Side-chain chemistry of a minibinder against a PPOX class F420-dependent enzyme

The site considered here, on a PPOX class F420-dependent enzyme, poses a problem of mixed chemistry. Aromatic and aliphatic side chains lie among charged groups and loop backbone, and a binder must cover the nonpolar surface without stripping water from polar atoms it cannot pair. All structures and binding changes described are computed predictions, not observations.

Target sequence: MIPNSHRDLLERPVVVSLATAMRDGVMQVQPVWCSYDGEHVLINTLVGRQKFLNLSRRSVATLLAVDPDDANRWLEVRGRVAGWSTDGAGRHVDVLAQAYMGVERYEEAPGELAADRVVVRIAPERVVTMGAGRRTRLAPPASTH

Starting sequence of the 80-residue helical binder: GFEDEDEKSDESFEKRMKELREEARELLKKYPESEDDAQLLKLALNMVEKTLDYYRKNGNPSAFEEAEREIARFIAHFKS

Every substitution is made in the binder, and each mutant is built on and compared with the best design so far, called the reference. The first reference is the starting design, which the model cannot place on the target with confidence.

In the variant combining Leu40 to Arg with Arg73 to Gln, predicted recognition of the target is poorer. The positions lie in the binder's second and third helices, respectively. Neither design has a reliable pose, so contacts offer no explanation, and the start remains the reference.

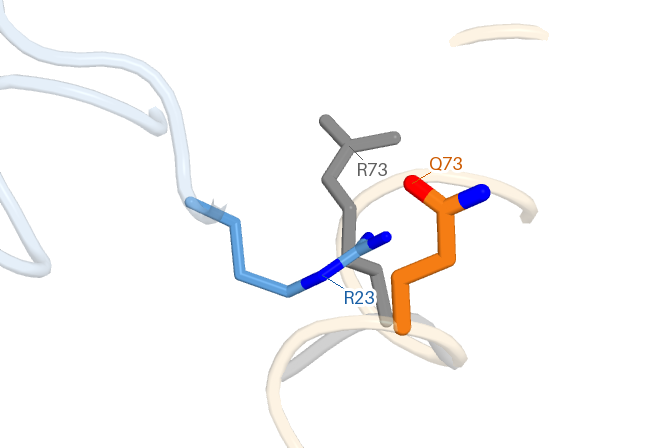
Arg73 to Gln near target Arg23, with the old binder overlaid on the new pose; in close-ups the old side chain is gray, the new one orange and target residues blue. Throughout, dashed lines are the polar contacts of just the one model drawn; only those that persist from model to model count as bonds in the text.

As a result of Asn46 to Leu, Lys50 to Leu and Glu70 to Gly, predicted affinity is lost. The mutant exchanges polar groups for hydrocarbon and a flexible glycine, but its placement stays uncertain and it is discarded.

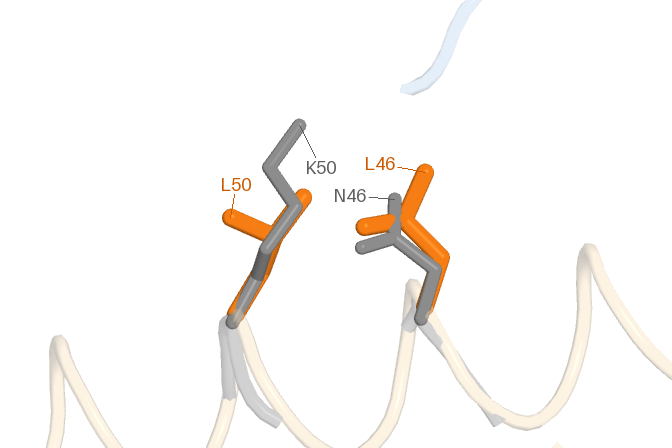
Lys50 to Leu and Asn46 to Leu, with the old binder overlaid on the new pose and no target residue close enough to draw.

Introducing Leu40 to Lys is expected to lower binding. A positive charge replaces a nonpolar group, again without a trustworthy pose to interpret, and the reference is unchanged.

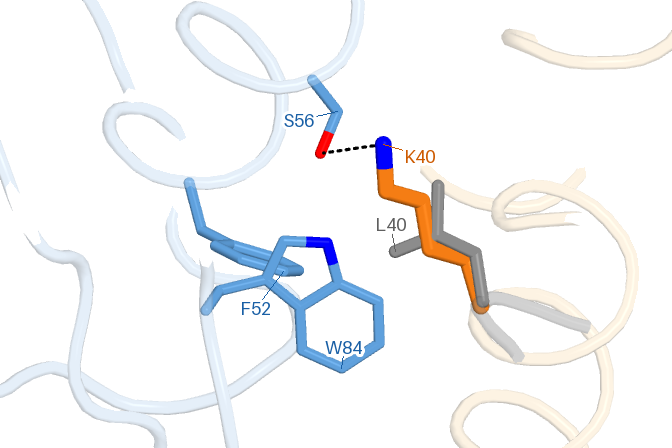
Leu40 to Lys with target Phe52, Ser56 and Trp84.

Versus the reference, the Phe74 to Met variant is predicted to be much the stronger binder. A confident pose appears, in which Met74, in the third helix, rests against target Val47, Gly48 and Leu53. A flexible thioether chain plausibly fits this nonpolar patch where a rigid ring cannot. This mutant becomes the reference.

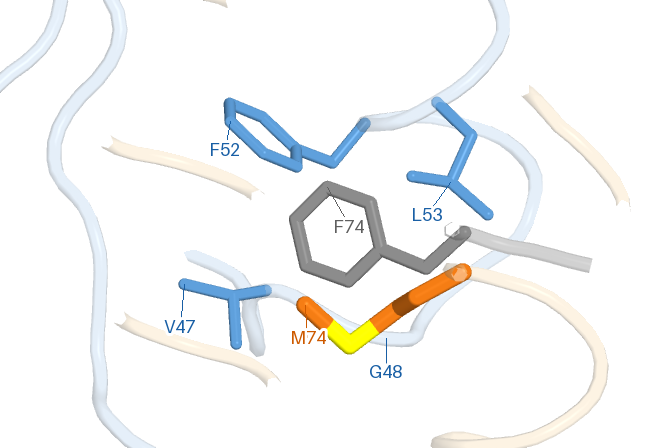
Phe74 to Met with target Val47, Gly48, Phe52 and Leu53.

With Lys50 to Arg and Glu70 to Asp, the modelled binder holds the target more firmly. Both preserve charge and partners: binder residue 50 pairs with target Asp116 and both touches Ala114 and hydrogen-bonds to its backbone, while residue 70 lies on target Gly48 and pairs with Arg49. Elsewhere, binder Asn46 loses a hydrogen bond to target Asp116, and binder Met47 leaves target Ala114. The contacts do not explain the gain, but both substitutions are kept.

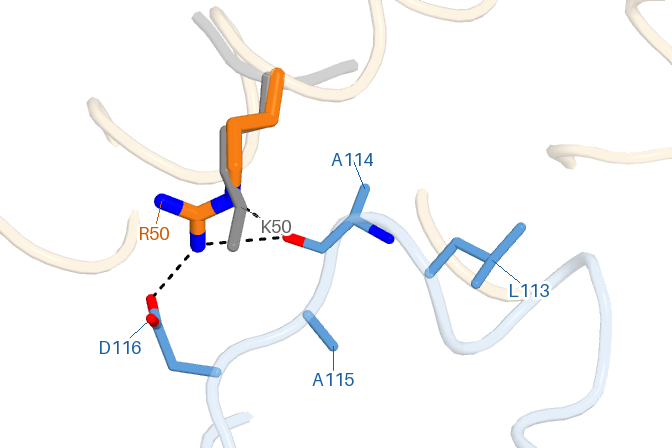
Lys50 to Arg with target Leu113, Ala114, Ala115 and Asp116.

According to the structural model, Met47 to Phe increases binding. The methionine, in the second helix, reaches only target Ala115, whereas the ring also covers Ala114. Such small residues probably leave room for a broad, flat partner. Phe47 is carried forward, although binder Ser80 loses its hydrogen bond to target Arg23.

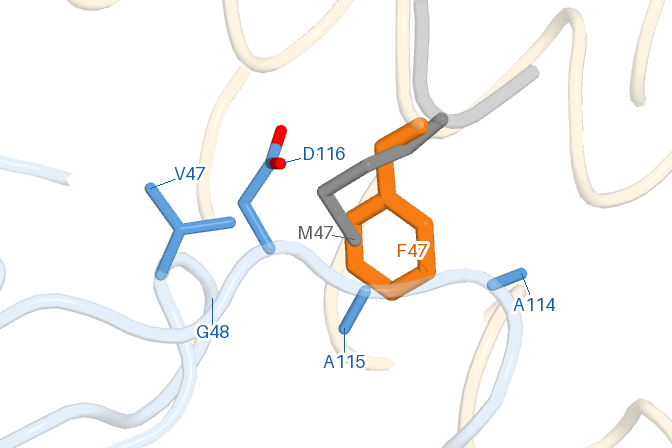
Met47 to Phe with target Val47, Gly48, Ala114, Ala115 and Asp116.

In the variant with Asn46 to Ser and Arg73 to Lys, predicted recognition is poorer. Binder residue 46 only grazes target Asp116 in either form. Binder Arg73, however, hydrogen-bonds to the backbone of target Gly48 and lies along Gln50 and Leu53, all of which lysine scarcely reaches. Loss of the guanidinium is the likelier cause, though it is not isolated, and neither change is kept.

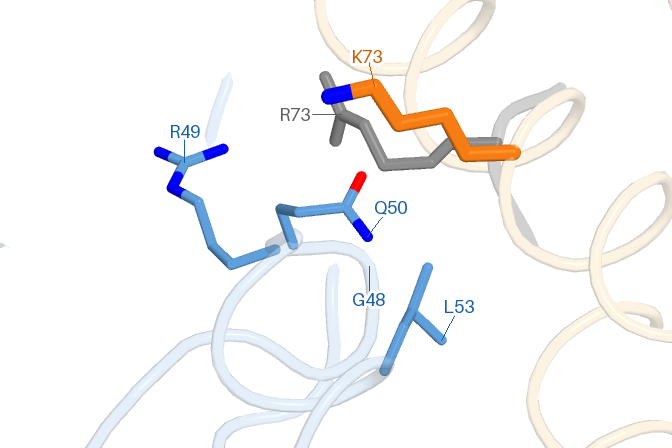
Arg73 to Lys with target Gly48, Arg49, Gln50 and Leu53.

As a result of Arg73 to Tyr, much of the predicted affinity is lost. The model can no longer place the binder confidently. A stiff phenol presumably cannot follow the arginine's path to the backbone of target Gly48, and Arg73 stays.

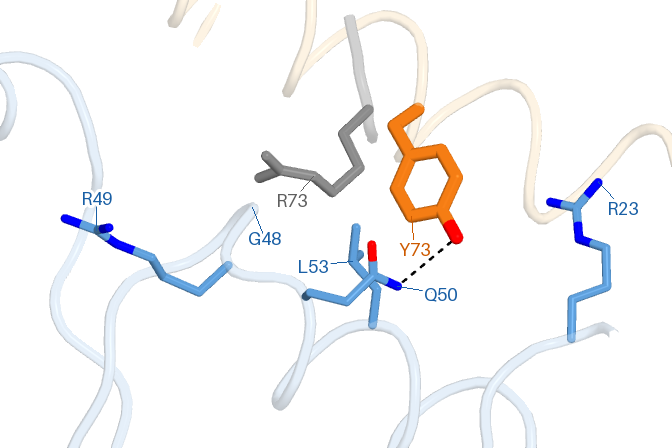
Arg73 to Tyr with target Arg23, Gly48, Arg49, Gln50 and Leu53.

Introducing Phe47 to Tyr together with Arg73 to Tyr is expected to lower binding sharply. Binder Tyr47 covers target Ala114 and Ala115 as phenylalanine does, but Tyr73 trades the arginine's contacts for a glancing touch on target Leu53. Since Tyr73 alone is so costly, this rejected mutant says little about Tyr47.

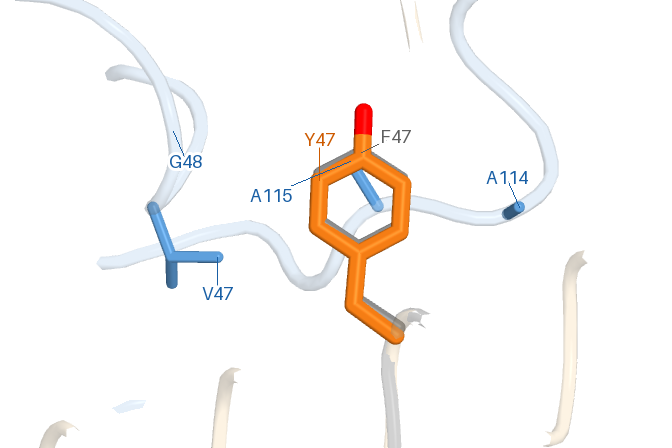
Phe47 to Tyr with target Val47, Gly48, Ala114 and Ala115.

Versus the reference, the Leu40 to His variant is predicted to be a far weaker binder. Leucine rests on target Phe52; histidine also reaches Trp84 and hydrogen-bonds to Ser56. Yet binder Leu43 loses target Thr86, and binder Arg73 loses target Gln50. The polar ring may be costly to bury and may disturb the surrounding fit, so that extra contacts bring no benefit. It is not retained.

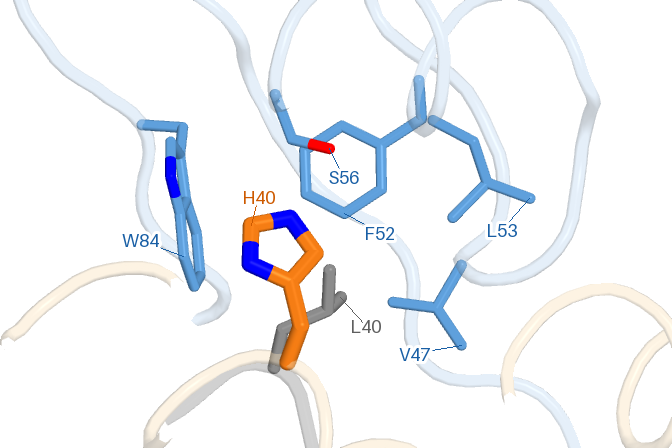
Leu40 to His with target Phe52, Ser56 and Trp84.

With Leu40 to Ile and Asn46 to Arg, the modelled binder holds the target more firmly. Isoleucine keeps target Phe52 and adds Trp84 while remaining nonpolar. Arginine forms a salt bridge with target Asp116, which the shorter, neutral asparagine only brushes. Either or both could supply the gain, and the pair enters the reference.

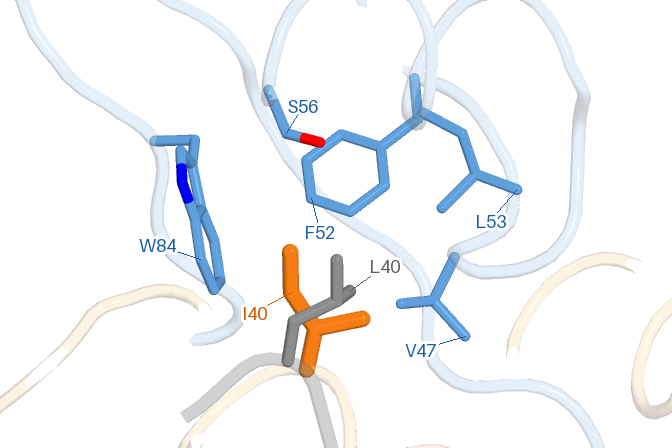
Leu40 to Ile with target Val47, Phe52, Leu53 and Trp84.

According to the structural model, Gln39 to Glu, Leu43 to Gln and Ala76 to Gly together greatly decrease binding. Binder Leu43 contacts target Val47, Trp84, Thr86 and Asp116, whereas glutamine retains only Val47. Binder Glu39 settles closer against target Trp84, and Gly76 just brushes target Arg23. Lost nonpolar packing is a plausible cause, though glycine may also loosen the third helix. All three are discarded.

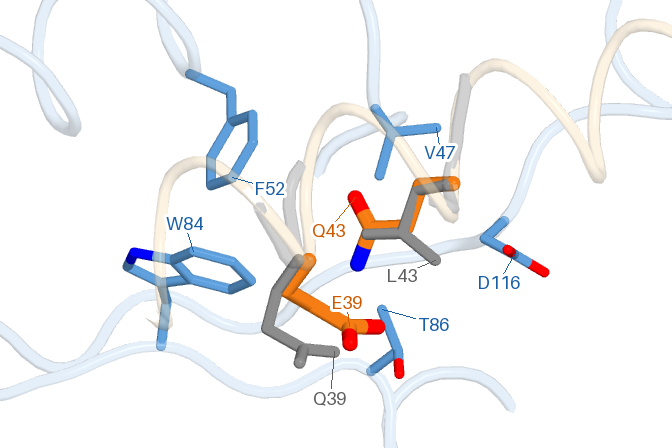
Leu43 to Gln and Gln39 to Glu with target Val47, Trp84, Thr86 and Asp116.

In the Lys79 to Arg variant, predicted recognition is essentially intact. Neither side chain, near the binder's C-terminus, has a lasting target contact, and the charge is conserved. Lys79 stays.

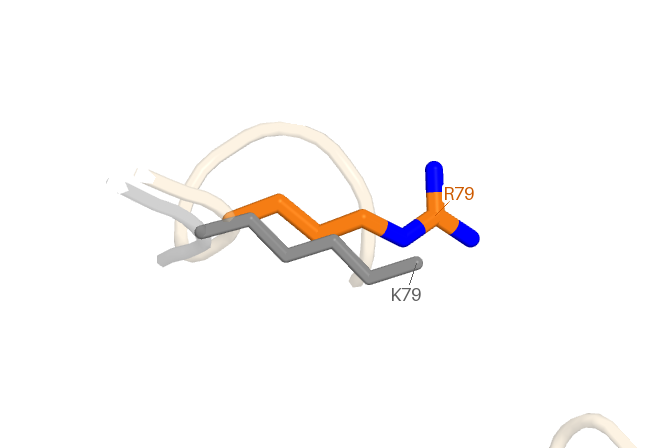
Lys79 to Arg, with no target residue close enough to draw.

As a result of Arg50 to Leu, predicted affinity is neither appreciably gained nor lost. Leucine keeps the contact with target Ala114 but gives up the salt bridge to Asp116. That bridge may be dispensable because binder Arg46 now pairs with the same carboxylate. The reference keeps Arg50.

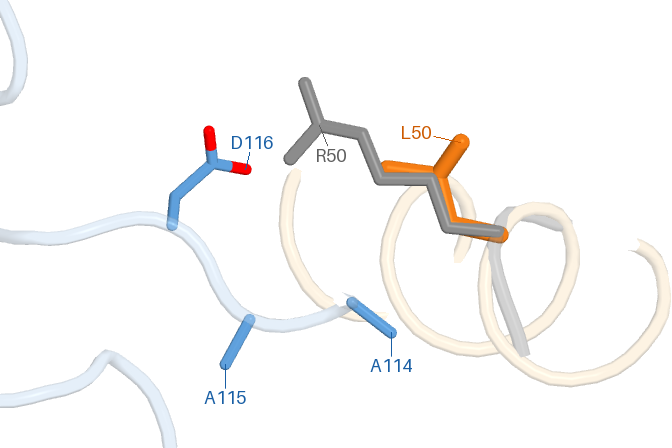
Arg50 to Leu with target Ala114, Ala115 and Asp116.

Introducing Arg73 to Tyr into the present reference is expected to lower binding greatly. The ring lies on target Leu53 but forfeits Gln50 and the hydrogen bond to Gly48. Packing alone apparently cannot replace the arginine, which is retained.

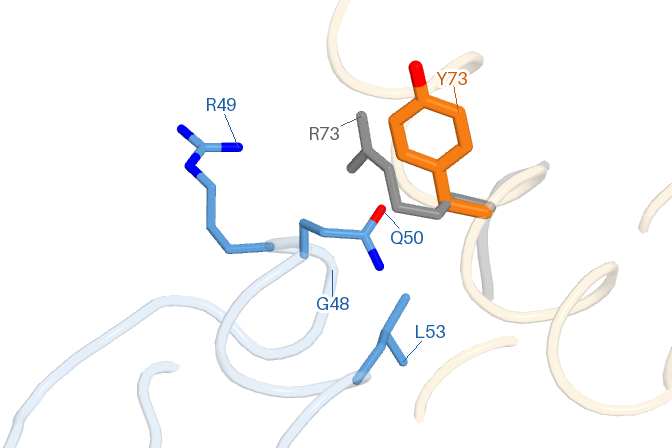
Arg73 to Tyr with target Gly48, Arg49, Gln50 and Leu53.

Versus the reference, the variant with Asp36 to Val and Phe47 to Ile is predicted to be the weaker binder. Valine largely withdraws from target Trp84, and isoleucine, like the earlier methionine, reaches target Ala115 without Ala114. Binder Arg50 gains a hydrogen bond to the backbone of target Ala114, while binder Leu43 loses target Asp116. Reduced coverage at either position could be responsible, and neither substitution is kept.

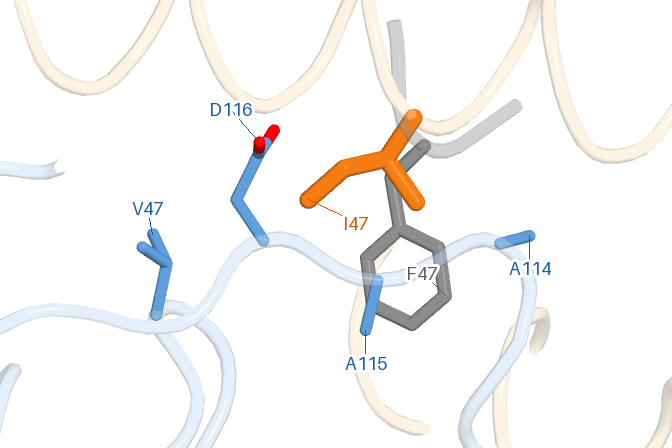
Phe47 to Ile with target Val47, Ala114, Ala115 and Asp116.

With Thr51 to Ser, Tyr54 to Leu and Tyr55 to Val, the modelled binder holds the target more firmly. Binder residue 51 still only skims target Ala114, residue 54 keeps Ala114 but releases Leu113, and residue 55 has no stable contact. Elsewhere, binder Phe64 gains target Pro110 and Gly111, and binder Glu66 is no longer close to the like charge of target Glu112. The smaller side chains may let this loop settle differently against the binder. All three are adopted.

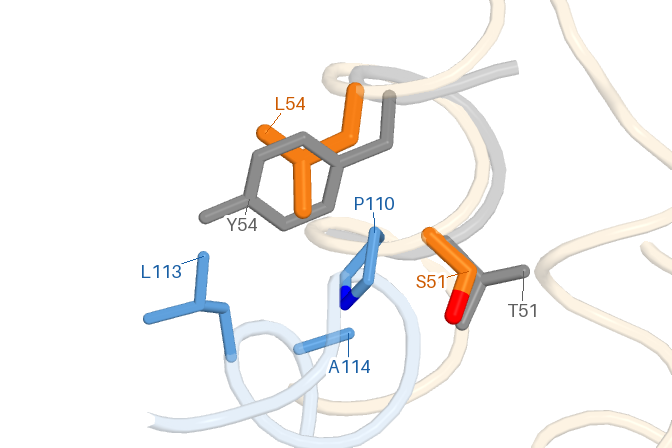
Tyr54 to Leu and Thr51 to Ser with target Pro110, Leu113 and Ala114.

According to the structural model, Arg46 to Tyr greatly decreases binding. The salt bridge to target Asp116 disappears, and binder Leu43 loses target Trp84, Thr86 and Asp116. Binder Phe47 gains target Val47 and Asp116, and binder Arg50 hydrogen-bonds to the backbone of target Leu113, evidently without compensating. Both the missing charge and the ring's bulk may matter, and Arg46 stays.

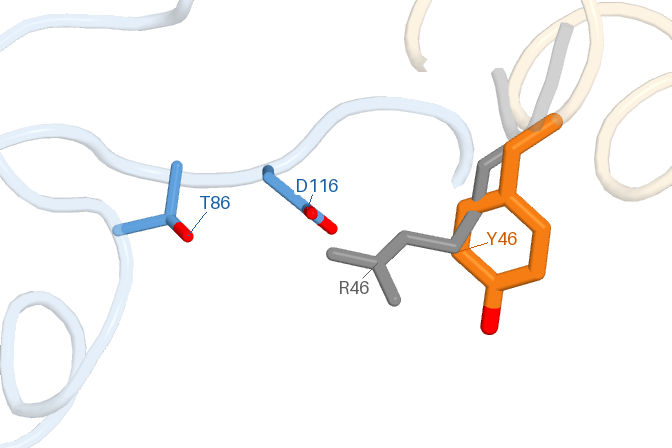
Arg46 to Tyr with target Thr86 and Asp116.

The best design overall is therefore the reference that acquired Ser51, Leu54 and Val55. It has a confident modelled interface and is predicted to bind far better than the start.

Final sequence: GFEDEDEKSDESFEKRMKELREEARELLKKYPESEDDAQILKLALRFVERSLDLVRKNGNPSAFEEAERDIARMIAHFKS

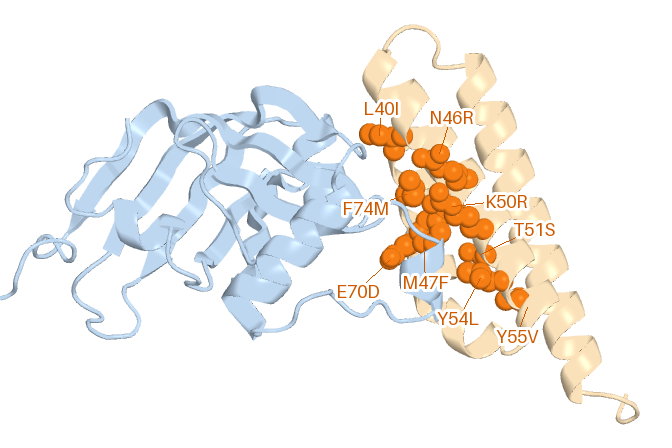
The final complex, with the target pale blue, the binder pale orange and side chains that differ from the start as orange spheres.

For this target, the predictions favor nonpolar packing supported by well-placed charges. The binder's third helix is best served by a flexible methionine at 74, against target Val47, Gly48 and Leu53, and an arginine at 73 that reaches the Gly48 backbone. Binder Asp70 and Glu66 complement target Arg49, while binder Phe64 covers target Pro110 and Gly111. On the second helix, the predictions favor aliphatic residues at 40 and 43, facing target Phe52, Trp84 and Val47, a phenylalanine at 47 over target Ala114 and Ala115, and an arginine at 46 paired with target Asp116. Binder position 50 then tolerates leucine, and 79 accepts either lysine or arginine. The choices to avoid are tyrosine at 46 or 73, phenylalanine at 74, histidine or a positive charge at 40 and, less certainly, a polar residue at 43.